User: How can an antibody grip a site where aromatic rings lie among charged and polar groups, spread over helices and loops? The target is YqiB, an uncharacterized protein from Escherichia coli O157:H7.

Target: MKRYTPDFPEMMRLCEMNFSQLRRLLPRNDAPGETVSYQVANAQYRLTIVESTRYTTLVTIEQTAPAISYWSLPSMTVRLYHDAMVAEVCSSQQIFRFKARYDYPNKKLHQRDEKHQINQFLADWLRYCLAHGAMAIPVY

Starting Fv: VH: QITLKESGPTLVKPTQTLTLTCTVSGFSLTLYNVNWIRQPPGKALEWLGVIAHNGNTGYNAAFMSRLTITKDNSKNQVVLTMNNMDPVDTATYYCARDLYPFPSSGLGYWGQGTLVTVSS VL: DIQMTQSPSSLSASVGDRVTITCKASQDSGSLPAWYQQKPGKAPKLLIYDTSYRATGVPDRFSGSGYGTDFTFTISSLQPEDIATYFCQQWDGSTATFGQGTKLEIK

A model of the two together, with the target as the first chain:
């Protein structure tokens, strides 16, 4: 049992919403290496299927234009869990970071707050894309 | 809850350097950008500059020679430093976060502001 | 640099009136403006971003439109609480520029 996790229900709702919204932007073909690109307002983004299994899909999201703006999106790797219908921002470094931060008394709360914040960032990006009517563009 | 709060001196003498700190809560400085804006009494808003999630900065050309914005991500602090203050720099200073950290989103979250008076 | 010229500089209107404020950019940067409301002694509040999109919680009576260098902010039916100064703002790639402001008063 976790001593203090007031954000767990909210984080799960966030990850469920992210799953629902991100699925709308994925390539139709979910084979590894498949991409789709979007024009969203003054920016372009590319989603790439990195891995795809029965149970999960791993997607990379990156900004492809403008490349040198200080508004550049941090690259994100997102895992969709098909059975649970949730999406979370992750990488191999994220798993390692959780382990490295557990030896501090408030580490569980601190780690969950970081996880919540990065998934909220994904939600903000998805909301922005939907608000501006993301338009698929050919990948060359 | 997203909050920003400006702190620092309220009175500065001409030629002195102003240092203001924006303390943020409810979001990560590694993901979002923070802007500084000022407003002389009774006048328009003036954008001063921004520090991005990745540490890159952008400055208003009019202030560029005497303005520095830095941050400490772990302390949730963004610092404005403005050299060679003059009475015309008397203004309320705000820090603000973009609504979304993407182009054209506008400044969605503002601090309450702090009045800085520059006088002898 | 882009300059934003806002008009009128002040405006008086009655409750229920349609109010229109314009903002003209000195050149088309491809960036789209935001509109802010500021009440005395308070920080600005974002109302409209990206020309026409309402920020969360902004009433439907506030709207924005425009194309190229000419942008319009409209209050469809003025309410007493709408007394404020209104600013437009645009990004020029990496820098922001505010309009001079429009002070709105009730007759």
């Amino acid at each position: 049992m976790k001593r203090y996790t007031p954000d767990f229900p909210e984080m799960m709702r966030l990850c469920e919403m992210n799953f629902s919204q991100l699925r709308r932007l994925l390539p139709r073909n979910d084979a590894p290496g498949e991409t789709v690109s979007y024009q969203v307002a003054n920016a372009q983004y590319r989603l790439t299927i990195v891995e795809s299994t029965r149970y999960t899909t791993l997607v990379t999201i990156e900004q492809t234009a403008p490349a040198i703006s200080y508004w550049s999106l941090p690259s994100m790797t997102v895992r969709l869990y098909h059975d649970a219908m949730v999406a979370e921002v992750c990488s191999s470094q994220q798993i390692f970071r959780f382990k490295a931060r557990y030896d501090y008394p408030n580490k569980k709360l601190h780690q969950r707050d970081e996880k919540h914040q990065i998934n909220q960032f994904l939600a903000d990006w998805l909301r922005y894309c939907l608000a501006h009517g993301a338009m698929a563009i050919p990948v060359y | 809850q997203i909050t920003l709060k400006e702190s620092g001196p309220t009175l500065v003498k001409p030629t002195q350097t102003l240092t203001l700190t924006c303390t943020v809560s409810g979001f990560s400085l590694t993901l979002y950008n923070v802007n500084w804006i000022r407003q002389p009494p009774g006048k328009a808003l003036e954008w001063l500059g921004v520090i991005a999630h990745n540490g890159n900065t952008g400055y208003n050309a009019a202030f560029m020679s005497r303005l520095t914005i830095t941050k400490d991500n772990s302390k949730n602090q963004v610092v404005l430093t403005m050299n060679n203050m003059d009475p015309v720099d008397t203004a309320t200073y705000y820090c603000a976060r973009d609504l979304y950290p993407f182009p054209s989103s506008g400044l969605g979250y503002w601090g309450q502001g702090t009045l800085v008076t520059v006088s002898s | 640099d882009i300059q934003m010229t806002q008009s009128p500089s002040s405006l008086s209107a009655s409750v229920g009136d349609r109010v229109t404020i314009t903002c003209k950019a000195s050149q088309d940067s491809g960036s789209l403006p935001a509109w802010y409301q500021q009440k005395p002694g308070k920080a600005p509040k974002l109302l409209i971003y990206d020309t026409s999109y309402r920020a969360t919680g902004v009433p439907d009576r506030f709207s924005g439109s425009g194309y190229g260098t000419d942008f319009t902010f409209t209050i469809s039916s003025l309410q007493p609480e709408d007394i404020a100064t209104y600013f437009c703002q645009q990004w020029d790639g990496s820098t922001a520029t505010f309009g001079q402001g429009t002070k709105l008063e009730i007759k």

Model: It needs to cover the rings while leaving polar groups a partner or access to water. All structures and outcomes here are computed, not measured. Numbering is sequential along each chain; binder residues carry VH or VL, and unprefixed residues are the target's. Each candidate is built on and compared with the incumbent, the best design so far.

User: Characterise the effect of VL D50P on binding.

Model: Unfavourable: predicted binding suffers, and the starting design stays. In CDR-L2, VL D50 hydrogen-bonds to H132 and rests against it. Proline has no carboxylate to offer and touches A131 instead. The pose shifts, and VH Y32 leaves F121, so the lost bond may help position the Fv.

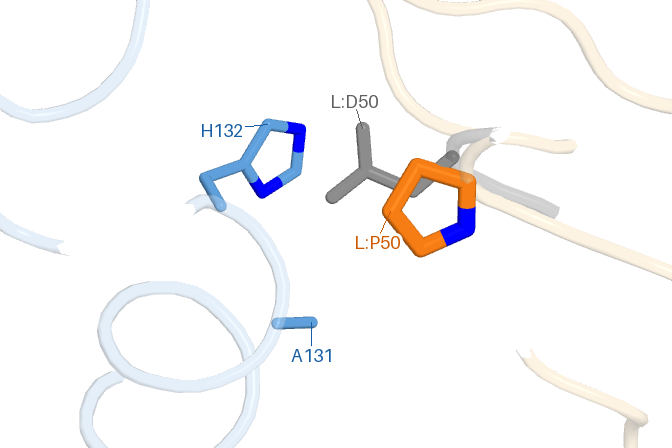
VL D50P near A131 and H132, with the old binder overlaid on the new pose, the old side chain gray, the new orange and target residues blue. These views use one predicted model apiece and draw its polar contacts as dashes; the text follows the consensus of the predictions, so the two can differ.

User: Would VH N56F make a stronger or a weaker candidate?

Model: Neither; it seems equivalent in the predictions and is not kept. This CDR-H2 asparagine only grazes Y70. Phenylalanine packs against that ring, but VH V50 moves from Y70 to W71, so contact may simply be redistributed.

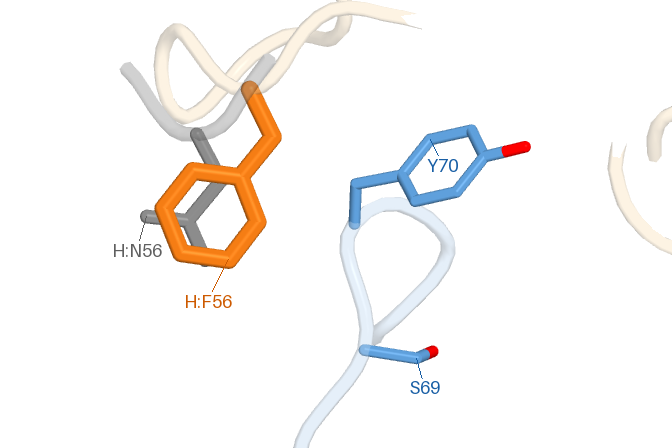
VH N56F beside S69 and Y70.

User: Rate VH A52W with VL W91V as positive, negative or null for affinity.

Model: Null, most likely, as modelled, so the incumbent stands. Both original residues merely brush Y70. The new CDR-H2 tryptophan covers Y70 and W71, while the CDR-L3 valine scarcely reaches W71. VH H53 loses S72 and P74, perhaps cancelling the gain.

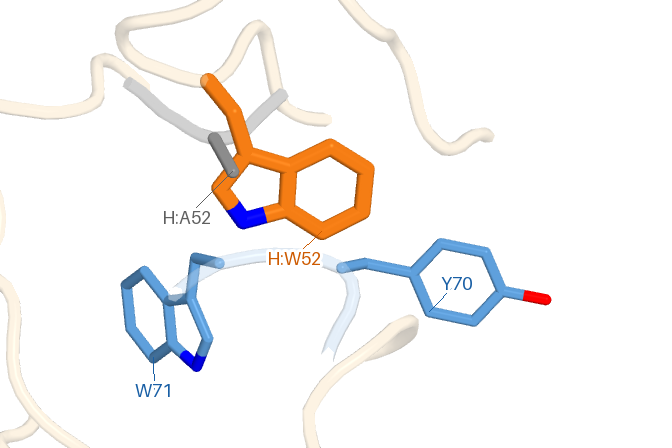
VH A52W beside Y70 and W71.

User: True or false: VH V50Q, VH D98F and VH P101K together weaken binding.

Model: True, predicted binding becomes far weaker, and all are dropped. VH V50 originally lies against Y70 and VH P101, in CDR-H3, against F121; VH D98 has no steady contact. The candidate cannot be placed reliably. Polar groups may suit those aromatic neighbours poorly, but no mutation can be singled out.

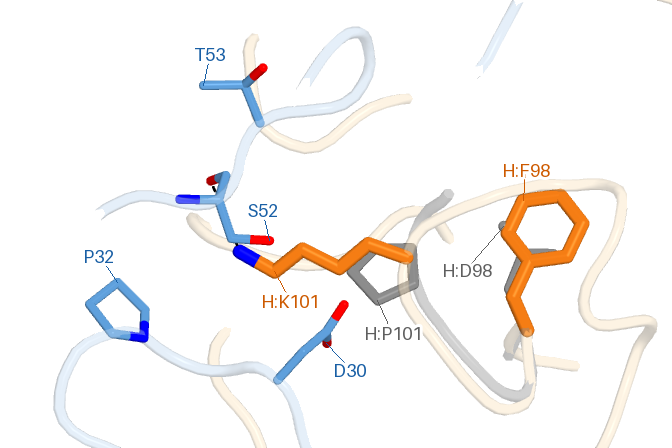
VH P101K and VH D98F with target D30, P32, S52 and T53, the old binder overlaid on the new pose.

User: Categorise VH Y100F: affinity-enhancing, reducing or neutral.

Model: Strongly affinity-reducing in the prediction, so tyrosine stays. It sits in CDR-H3 against D124, R127 and Y128, whereas phenylalanine yields no dependable pose. Only the hydroxyl is removed, and the contacts do not explain its importance.

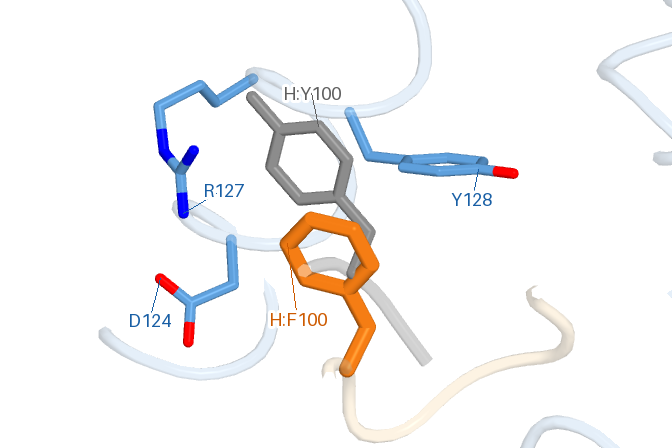
VH Y100F with D124, R127 and Y128.

User: What effect do VH H53Y and VL S94D have together?

Model: Neutral: computed binding is about the same, and neither is retained. In CDR-H2, tyrosine keeps histidine's bond to the S72 backbone and its P74 contact, and also reaches W71 and Q94. In CDR-L3, aspartate trades a backbone hydrogen bond with Y70 for bonds to S69. More contact brings no evident benefit.

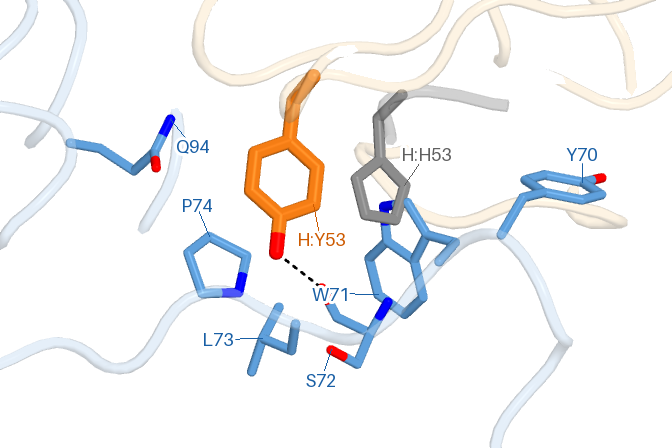
VH H53Y among W71, S72, P74 and Q94.

User: Is a candidate with VH F27Q and VH L31F stronger or weaker?

Model: Neither; predicted binding looks equivalent, leaving the incumbent in place. In CDR-H1, VH position 27 remains peripheral. VH F31 keeps leucine's contacts with Q117, I118 and F121 and adds Q94 and F98, but VH Y32 loses F121, a possible offset.

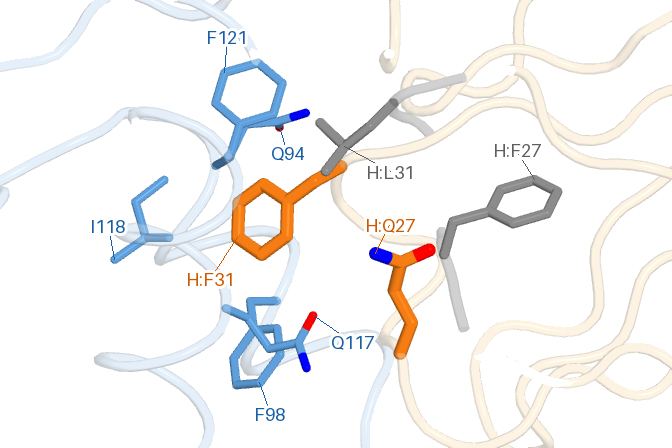
VH L31F and VH F27Q with Q94, F98, Q117, I118 and F121.

User: How do VH S28Y and VH Y32W rate for affinity?

Model: Positive, by the predictions, and this becomes the incumbent. Both lie in CDR-H1. Where serine skims Q117, VH Y28 packs against F96, E114 and Q117 and hydrogen-bonds to Y104, D113 and the E114 backbone. VH W32 keeps F121 and exchanges a hydrogen bond to D124 for packing. The pose shifts; larger rings may bury more surface, though either mutation could be responsible.

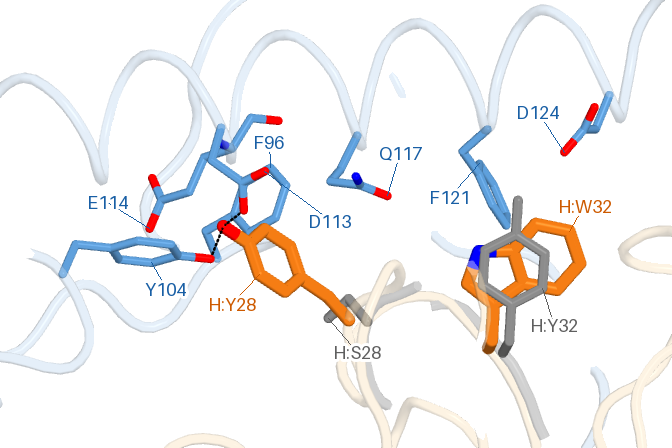
VH S28Y and VH Y32W with F96, Y104, D113, E114, Q117, F121 and D124.

User: True or false: VH Y28S with VH F102L gives a weaker binder.

Model: True, it is predicted to be weaker and is set aside. Serine gives up the tyrosine's network around D113 and E114. In CDR-H3, leucine retains phenylalanine's contacts with Y45 and Y128 but loses V40 and W125. The pose also moves, and the two effects cannot be separated.

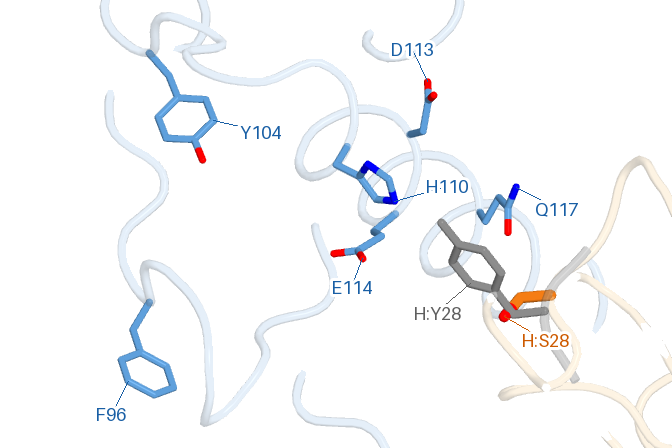
VH Y28S with F96, Y104, D113, E114 and Q117.

User: Which affinity category fits VL Y49Q?

Model: Sharply affinity-reducing, as computed, so the incumbent holds. This framework tyrosine both packs against H132 and hydrogen-bonds to it; glutamine keeps only the packing. A rigid ring may present a polar group to histidine better than a flexible chain does.

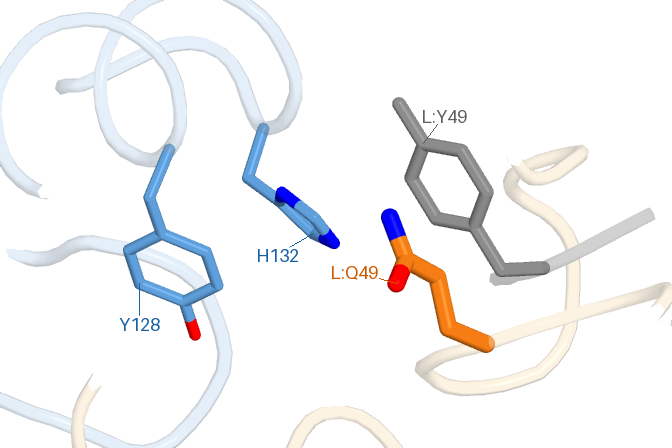
VL Y49Q beside Y128 and H132.

User: Characterise VH H53N.

Model: Favourable: modelled binding improves, and the mutation is carried forward. Asparagine preserves the bond to the S72 backbone while packing moves from S72 and P74 to W71. VH N33 and VH A52 also engage W71, suggesting that the smaller residue lets its neighbours settle around the indole.

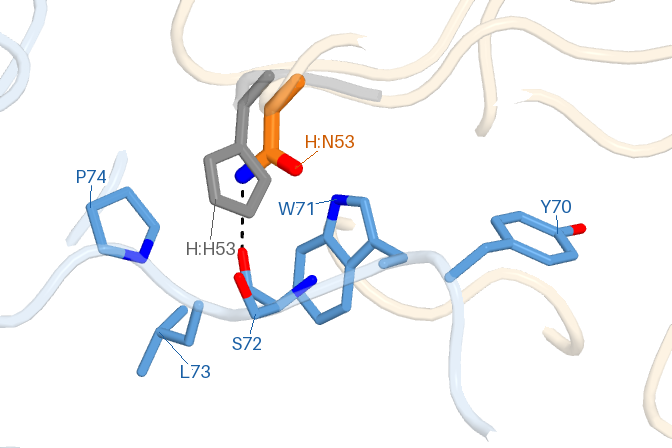
VH H53N along the target loop from Y70 to P74.

User: Would VH Y28S, VH N54D and VH F102S together be stronger or weaker?

Model: Stronger, it seems from the predictions, and all enter the incumbent. VH S28 relinquishes packing on F98, E114 and Q117 and a bond to D113, while VH D54, in CDR-H2, loses asparagine's bond to the Y70 backbone. VH S102 sheds V40, Y45 and W125 but gains a hydrogen bond to Y128, and the VL G30 backbone bonds to N42. These new bonds may help, but the contacts do not fully explain the gain.

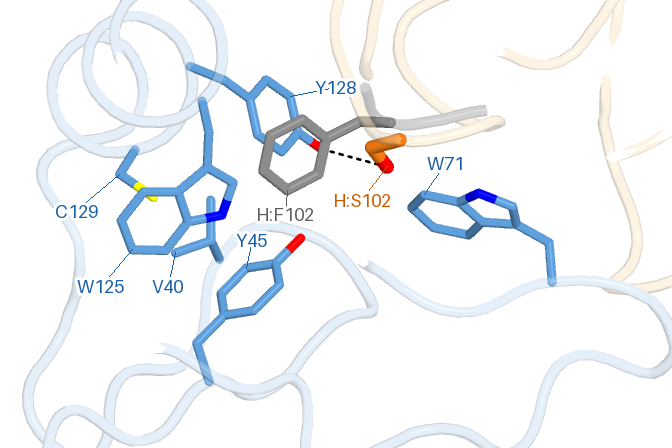
VH F102S with V40, Y45, W125 and Y128.

User: Rate VH N53Y with VH S102L.

Model: Most likely very negative for predicted affinity; neither is kept. Tyrosine presses on S72, L73, P74 and Q94, where asparagine now makes only glancing contact, and VH N33 and VH A52 lose their packing on W71. Leucine touches Y45 and Y128 but cannot supply serine's hydrogen bond. Either change could be costly.

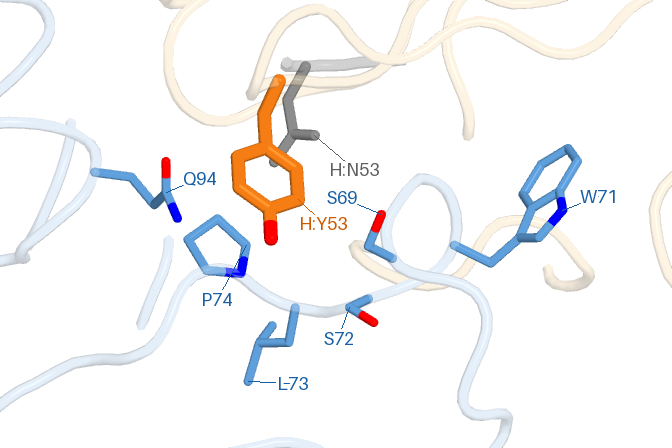
VH N53Y with S69, W71, S72, L73, P74 and Q94.

User: True or false: VH V50W weakens binding.

Model: True, it is expected to bind more weakly, so valine remains. Tryptophan extends valine's Y70 contact to S69, but VH N56 comes off Y70, and VH N33 and VH A52 stop packing against W71. Its bulk probably disturbs their fit.

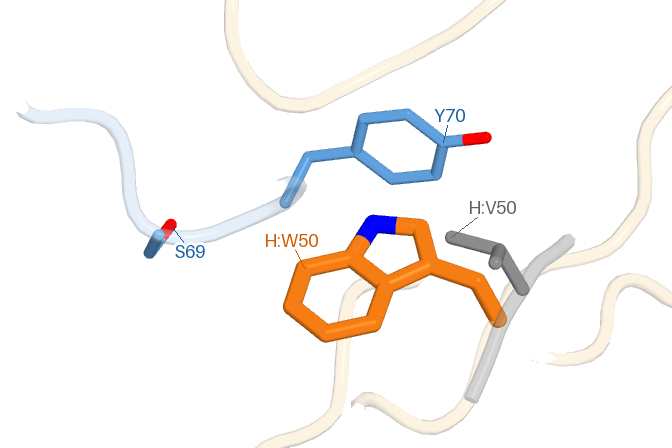
VH V50W beside S69 and Y70.

User: Categorise VH P101L with VH S104M.

Model: Heavily affinity-reducing in the model, and both are discarded. In the incumbent's CDR-H3, proline nestles against F121, D124 and W125, and serine hydrogen-bonds to Y128. The candidate has no trustworthy placement, possibly because loop rigidity or that hydroxyl is lost.

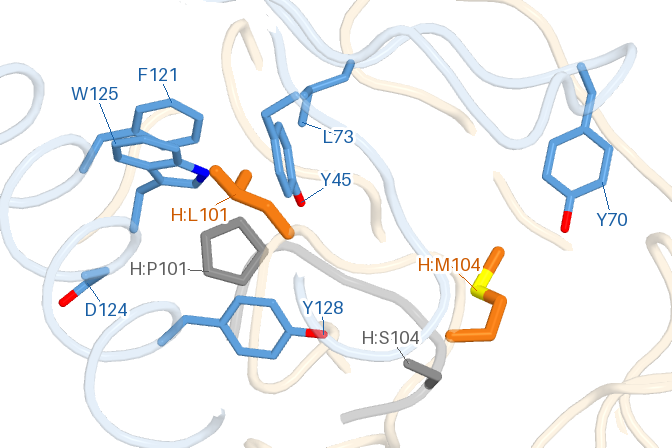
VH P101L and VH S104M with Y45, F121, D124, W125 and Y128.

User: How does VH N53Y with VH S102D affect binding?

Model: Very unfavourably: predicted binding suffers greatly, and the incumbent is unchanged. Tyrosine again replaces light contact with packing from S72 to P74 and on Q94, while VH A52 loses W71. Aspartate hydrogen-bonds to Y45 instead of Y128, and VH S104 loses its Y128 bond too. Crowding or a partly buried charge could be to blame.

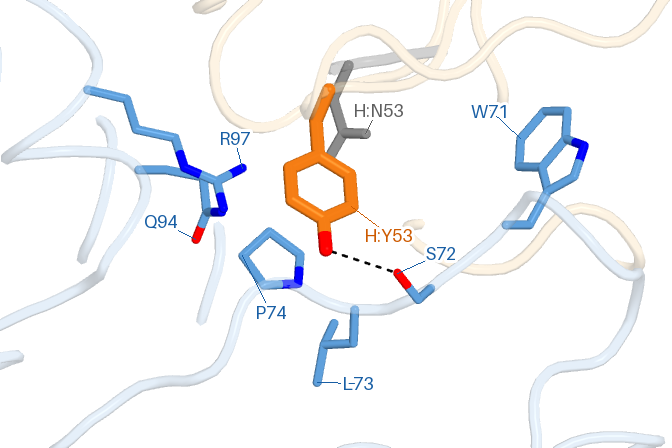
VH N53Y with W71, S72, L73, P74, Q94 and R97.

User: Which design is best overall?

Model: The incumbent carrying VH Y32W, VH H53N, VH N54D and VH F102S, with VH position 28 back to serine. Its interface is confidently modelled, and its predicted binding is far better than the starting design's.

Final Fv: VH: QITLKESGPTLVKPTQTLTLTCTVSGFSLTLWNVNWIRQPPGKALEWLGVIANDGNTGYNAAFMSRLTITKDNSKNQVVLTMNNMDPVDTATYYCARDLYPSPSSGLGYWGQGTLVTVSS VL: DIQMTQSPSSLSASVGDRVTITCKASQDSGSLPAWYQQKPGKAPKLLIYDTSYRATGVPDRFSGSGYGTDFTFTISSLQPEDIATYFCQQWDGSTATFGQGTKLEIK

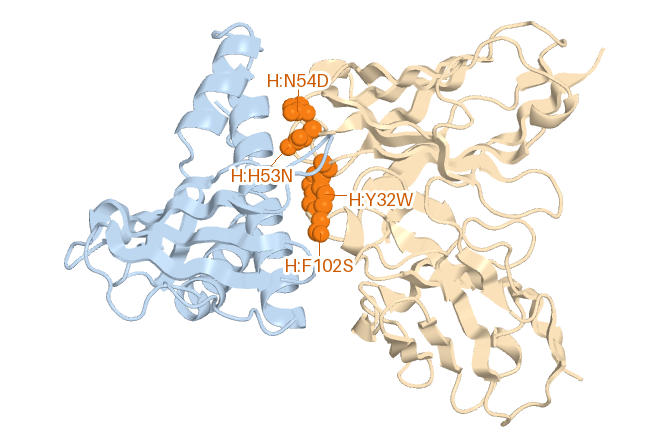
The final complex, with the target pale blue, the binder pale orange and side chains that differ from the start as orange spheres.

User: What does this target want from a binder?

Model: Along the helix from Q117 to H132, the predictions favour nonpolar and aromatic packing from VH L31, VH W32, VH P101 and VH Y100, where phenylalanine is no substitute. They also favour hydrogen-bonding partners for Y128 and H132: small hydroxyls at VH S102 and VH S104, and the carboxylate of VL D50, beside the ring of VL Y49. On the loop bearing Y70 and W71, they favour compact residues at VH V50 and VH N53, with VH N33 and VH A52 against W71.

The evidence is clearest at VH positions 50, 53 and 100 and VL positions 49 and 50, where single mutations change the outcome; the other preferences rest on contacts and combined mutations. The predictions argue against stripping polar partners from Y128 or H132, replacing VH P101, or adding bulk that draws neighbours off W71. Extra aromatic contact alone does not reliably improve predicted binding.